Engineer: The target is a nuclear transport factor 2 family protein from Streptomycetaceae.

Target sequence: MPNPLTSKLSRSMFPSMSSDLSTTDSFLDAWASAELAGDAAALEPLLHERFRAVGPFGFLLDREQWLKRFADGLAYSAFSFSADEEAREVGGVTFVIGTQQQQGTYQGHRTDGAFRVSLALTGGPQWRLVGIHLSLRTPPTSPERQP

Starting minibinder: MSLIDIFRRFVERYMSDPDFPFDPSTLQEFIQYVREELKEAGASEETIERMISFAVQFFMWLKAQRQQ

Analyst: Every structure and binding outcome here is computed rather than measured.

Engineer: The first design swaps I31Q and Q65K into the binder. I31 rests on target H109, while binder Q65 touches target F59 and hydrogen-bonds to target L60 and Q65. Does the pair reduce affinity?

Analyst: Yes, predicted affinity falls sharply. Q31 adds a hydrogen bond to H109, and K65 keeps the old contacts. A polar 31 or a positive 65 may be unwelcome, but the contacts don't explain the loss. The starting sequence remains the parent.

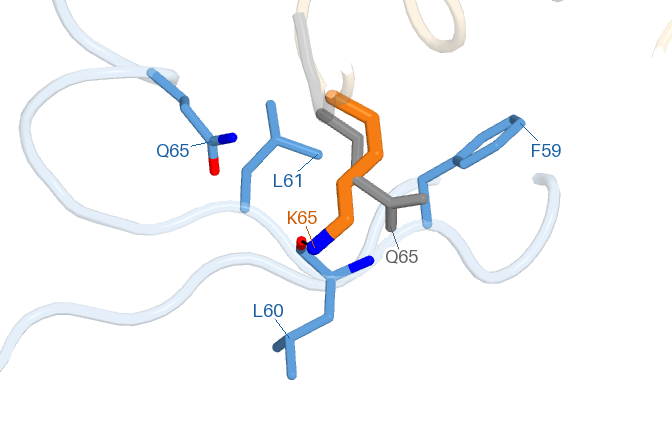
Q65K beside target F59, L60 and Q65, with the old side chain gray, the new one orange and target residues blue. Dashes in these pictures mark polar contacts in a single prediction; some don't hold up in repeat predictions, and the text doesn't count them.

Engineer: Next, Q65L comes with S53N, whose serine hydrogen-bonds to the backbone of target D112. True or false: this design and the parent bind about equally?

Analyst: True, as modelled, so the parent stays. N53 bonds to the backbones of target T111 and D112. L65 keeps target F59 but loses the L60 bond, and binder W61 and A64 shed some contacts. Gains and losses may cancel.

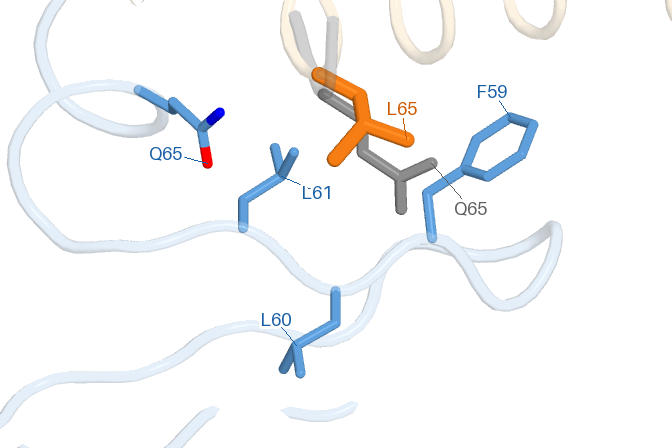
Q65L beside target F59, L60 and Q65.

Engineer: Binder Q57 lies against target F57 and T111, A64 meets target L61 and Q65, and Q68 grazes target Q65 and K68. Are Q57R, A64T and Q68D tolerated?

Analyst: No, much of the predicted affinity is lost. The binder cannot be placed reliably, so its contacts are unknown. Crowding from the larger arginine or threonine is one possibility.

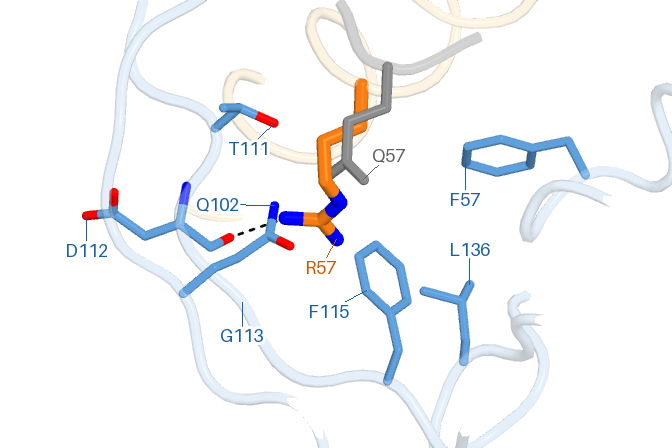
Q57R among target F57, T111 and F115.

Engineer: Now F58H, M60L, L62D and K63E. On the target, F57 and F59 support binder F58, L74 and Y106 support M60, and F59 supports L62. K63 only brushes target D72, Y106 and Q107. Is this a weaker or stronger partner?

Analyst: Far weaker, by prediction. H58 and D62 keep their neighbours, L60 loses L74, and E63 hydrogen-bonds to Y106. Polar groups probably suit the target's phenylalanines poorly, though no swap is isolated.

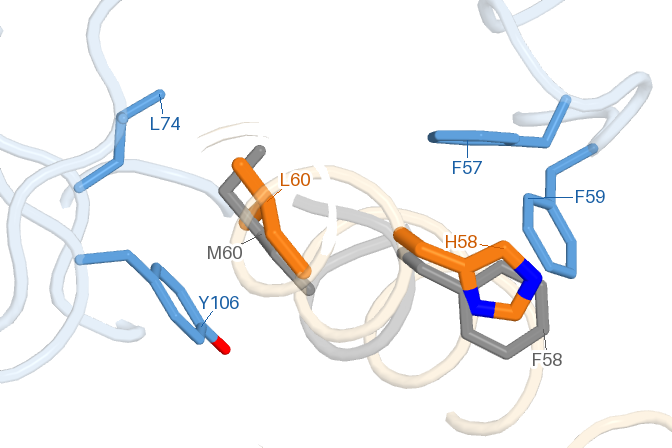
F58H and M60L with target F57, F59, L74 and Y106.

Engineer: Binder V56 nestles among target Y106, H109 and T111. Is V56L harmful or helpful, together with F58I beside the two target phenylalanines?

Analyst: Very harmful, in the predictions. L56 loses Y106, while I58 still reaches both rings. Leucine may fit valine's niche badly, or isoleucine may be a poor substitute for a flat aromatic face.

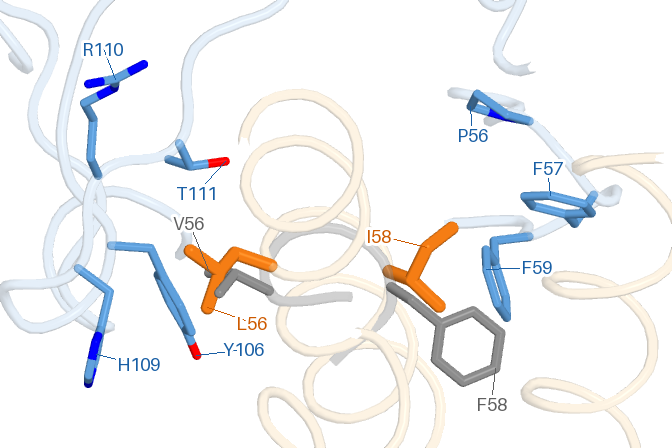
V56L and F58I with target F57, F59, Y106 and H109.

Engineer: Binder L27 leans on target Y106 and H109, and L62 on target F59. With L27F and L62M, is binding better, worse or the same?

Analyst: Predicted to be worse. M62 keeps F59, but F27 loses Y106 and binder I31 loses H109. The bulky ring may disturb how the second helix sits.

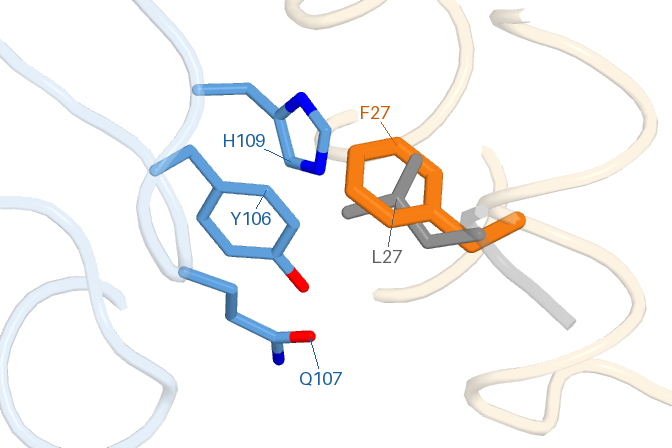
L27F near target Y106, Q107 and H109.

Engineer: Binder M1 has no lasting target contact, and Q57 lies on target F57 and T111. Do M1Q and Q57I reduce affinity?

Analyst: No, predicted affinity rises, and this design becomes the parent. Q1 merely grazes target T141, while I57 keeps both neighbours. A nonpolar side chain against the F57 ring is the likelier cause, although the swaps come together.

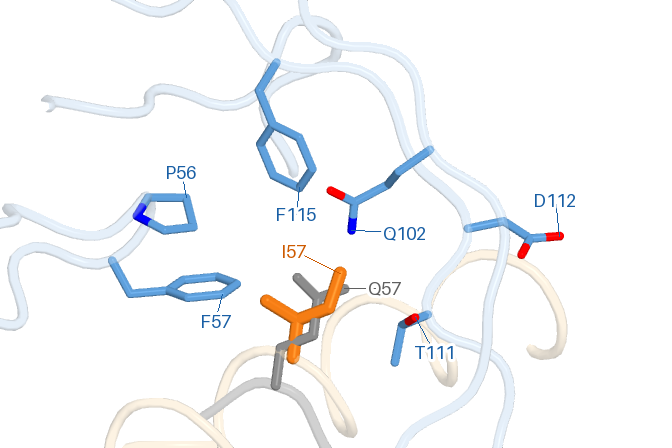
Q57I among target P56, F57, T111 and F115.

Engineer: In this parent, F7 touches target F57, and the Q68 backbone hydrogen-bonds to target K68. True or false: F7M with Q68N leaves binding about equal?

Analyst: True, by prediction, and neither is kept. M7 still meets F57, while N68 loses the bond and just skims target Q65. Methionine seems an adequate nonpolar replacement.

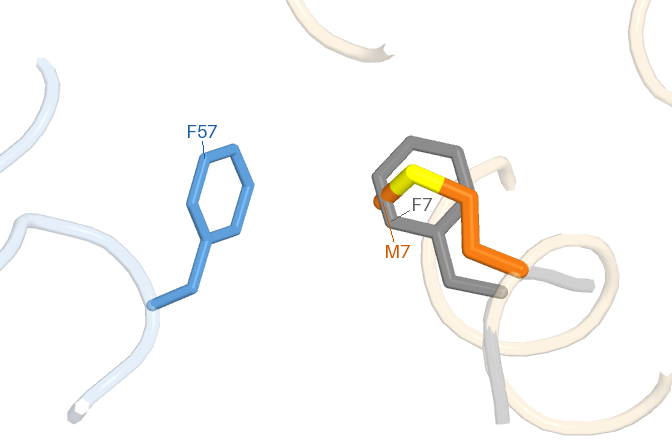
F7M beside target F57.

Engineer: Binder S2 has no steady partner, P24 brushes target Q107, and L62 rests on target F59. Are S2L, P24Q and L62I tolerated?

Analyst: No, computed affinity drops. Those positions keep much the same contacts, but binder I57 loses target F57. Isoleucine's branching near the backbone at 62 might shift the helix, though the cause is unclear.

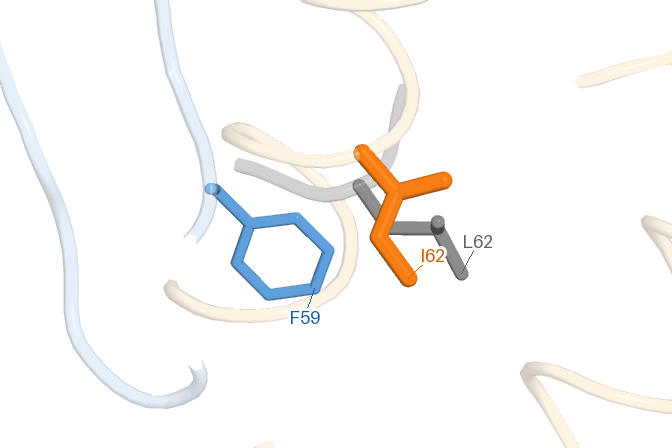
L62I beside target F59.

Engineer: Take L27K, I57V and L62M. L27 meets target Y106 and H109, I57 meets target F57 and T111, and L62 meets target F59. Weaker or stronger?

Analyst: Much weaker, as modelled. K27 trades its packing for hydrogen bonds to target Q107, the shorter V57 misses F57, and M62 keeps F59. The new bonds probably cannot repay the lost nonpolar contact.

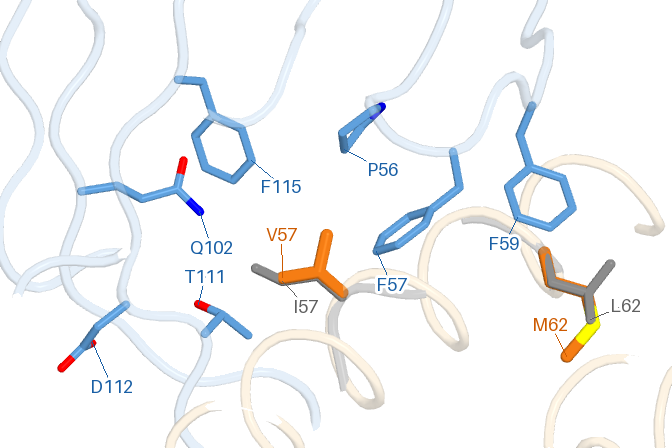
I57V and L62M with target F57, F59 and T111.

Engineer: The parent's Q1 and M51 graze target T141 and P140 respectively, and K63 forms a salt bridge with target D72. Are Q1E, M51E and K63E harmful or helpful?

Analyst: Harmful to predicted binding. E1 has no steady contact and E51 hydrogen-bonds to T141, but the salt bridge disappears and binder I57 loses target F57. Reversing the charge beside an aspartate plausibly contributes.

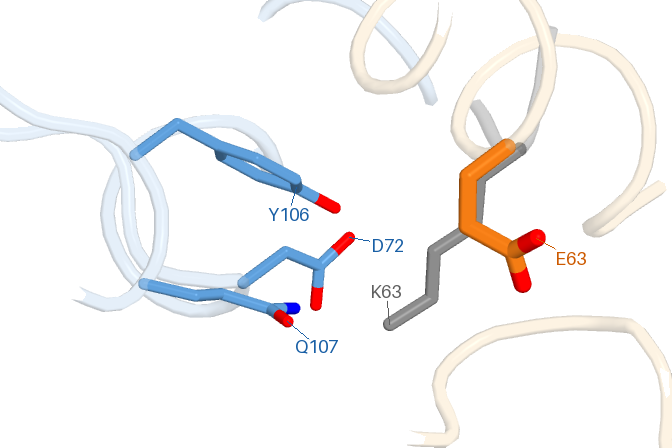
K63E near target D72, Y106 and Q107.

Engineer: Now S44Q, M60K, A64Q and Q68N. S44 has no stable contact, M60 lies on target L74 and Y106, A64 meets target L61 and Q65, and Q68 bonds to target K68. Better, worse or the same?

Analyst: Far worse in the prediction, with no dependable placement. I suspect the charge at nonpolar position 60 or the added bulk at 64, but there are no contacts to check.

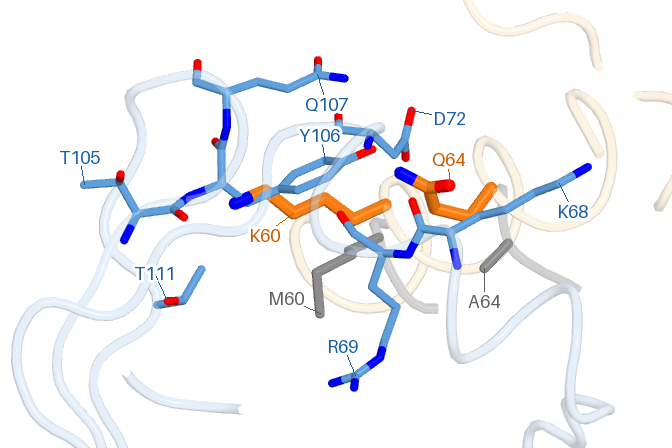
M60K and A64Q, laid onto the parent's pose, near target K68, R69, D72 and Y106.

Engineer: Binder L27 sits on target Y106 and H109, and S53 now bonds to the backbone of target R110. Do L27Y and S53D reduce affinity?

Analyst: Yes, expected affinity falls steeply. Y27 hydrogen-bonds to Y106 but leaves H109, and D53 touches R110 without the bond. Binder I31, V56 and I57 also lose contacts. Tyrosine may be too large, or target D112 may repel the aspartate.

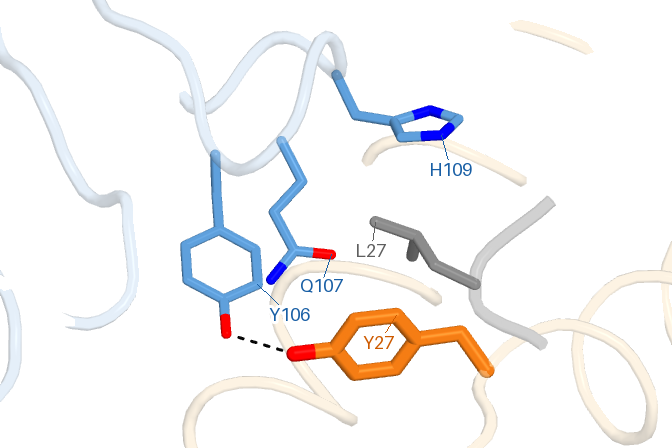
L27Y near target Y106, Q107 and H109.

Engineer: Next are F7M, W61F and Q65E. W61 spans target A53 through P56, F59, L61, W66 and L134. F7 touches target F57, and binder Q65 meets target F59, L60 and Q65. True or false: binding stays about equal?

Analyst: False; predicted binding improves, making this the parent. F61 keeps G55, P56, F59, L61 and W66, while M7 and E65 retain the old contacts. F7M appeared earlier in a neutral design, so the gain may come from a more comfortable ring at 61 or the charge at 65. The contacts don't settle it.

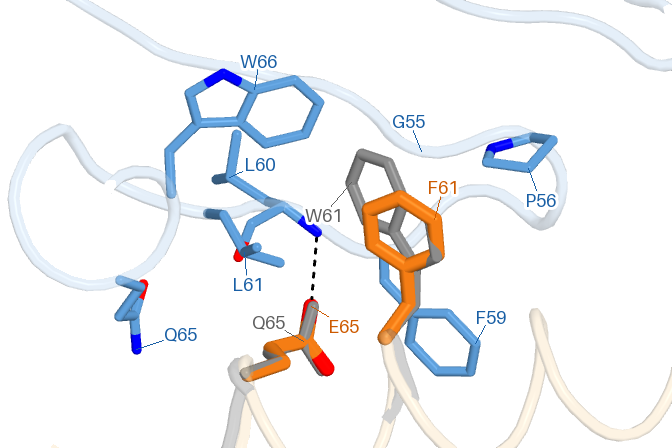
W61F and Q65E with target P56, F59, L60, L61 and W66.

Engineer: Binder D23 skims target Q107, S53 bonds to target R110, F54 rests on target L136, and Q68 on target Q65. Are D23T, S53R, F54N and Q68F harmful or helpful?

Analyst: Helpful, by prediction, and all four pass into the parent. R53 lies along target R110, T111 and D112, and F68 covers target Q65, K68 and D72. T23 and N54 keep the same neighbours. Broader packing at 53 and 68 may explain the gain.

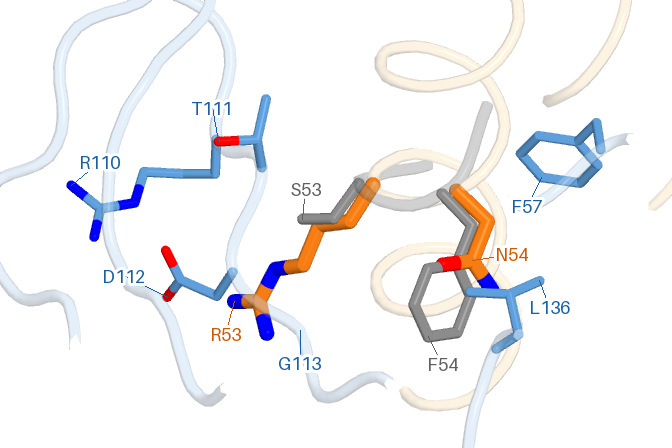
S53R and F54N with target R110, T111, D112 and L136.

Engineer: Binder M60 touches target L74 and Y106, and F68 has the contacts just described. Is M60H with F68Y better, worse or the same?

Analyst: Predicted to be far worse, without a trustworthy bound arrangement. Histidine may be too rigid and polar to replace methionine, though tyrosine could share the blame.

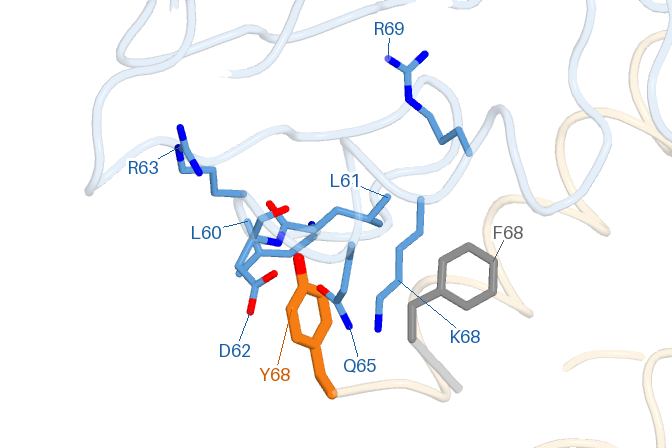
F68Y, laid onto the parent's pose, near target Q65, K68 and R69.

Engineer: Consider L27N, R53Q, F58A and F68Y. L27 meets target Y106 and H109, R53 target R110 through D112, F58 target F57 and F59, and F68 target Q65, K68 and D72. Weaker or stronger?

Analyst: Much weaker, as computed. N27 exchanges its packing for a bond to target Q107, and A58 loses F59. Q53 and Y68 add hydrogen bonds to D112 and D72 respectively, but the lost hydrophobic packing probably outweighs them.

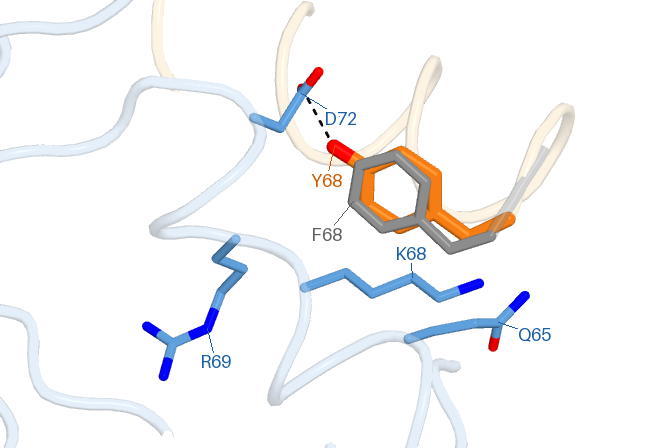
F68Y beside target Q65, K68 and D72.

Engineer: Binder V56 sits among target Y106, H109 and T111, while R66 makes no lasting contact. Are V56T and R66V tolerated?

Analyst: No, predicted affinity drops greatly. T56 loses T111, and V66 has no steady partner either. Threonine is about valine's size, so its hydroxyl is the likely problem, though valine at 66 could also destabilize the helix.

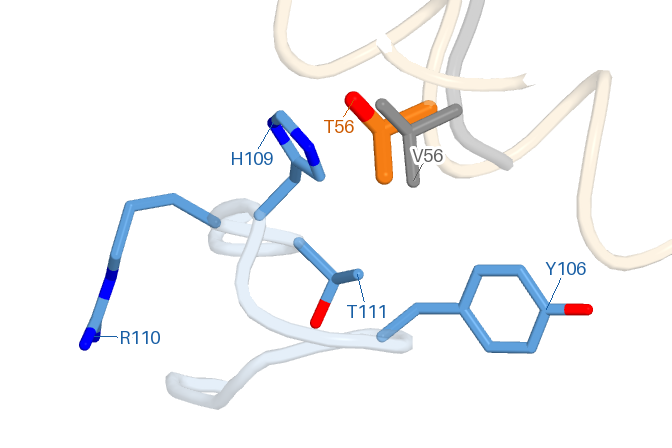
V56T among target Y106, H109 and T111.

Engineer: Which design is best overall?

Analyst: The current parent, carrying M1Q, F7M, D23T, S53R, F54N, Q57I, W61F, Q65E and Q68F. It is predicted to bind far better than the start, with a confidently modelled interface.

Final sequence: QSLIDIMRRFVERYMSDPDFPFTPSTLQEFIQYVREELKEAGASEETIERMIRNAVIFFMFLKAERQF

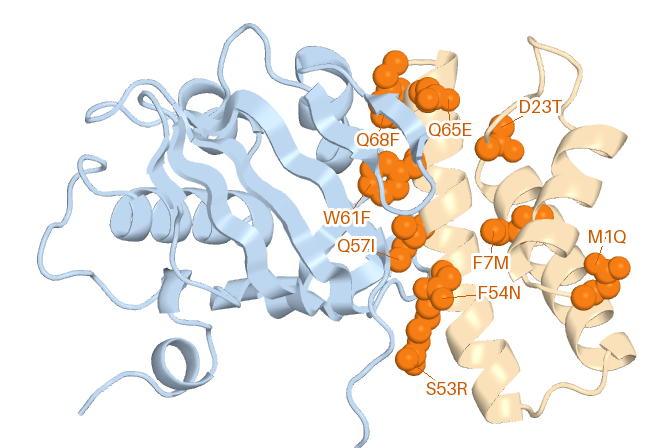
The final complex, with the target pale blue, the binder pale orange and side chains that differ from the start as orange spheres.

Engineer: What does this target want from a binder?

Analyst: The predictions favor a nonpolar face on the binder's third helix. I57, F58 and L62 cover target F57 and F59, and F61 sits against target G55, P56, F59, L61 and W66, with a small A64 nearby. Binder V56 and M60, joined by L27 and I31 from the second helix, supply nonpolar side chains without rings around target Y106 and H109.

Around that core, they favor a long R53 along the target's R110 to D112 loop, a positive K63 facing target D72, E65 bonding to the target's L60 backbone, and F68 against the target helix.

Since swaps come in groups, single-position lessons are inferences. Still, the predictions disfavor designs with polar replacements at 27, 31, 56, 58 or 60, aromatic rings at 27, larger residues at 56 or 64, or acids at 53, 62 or 63. They favor keeping close nonpolar packing over trading it for extra hydrogen bonds.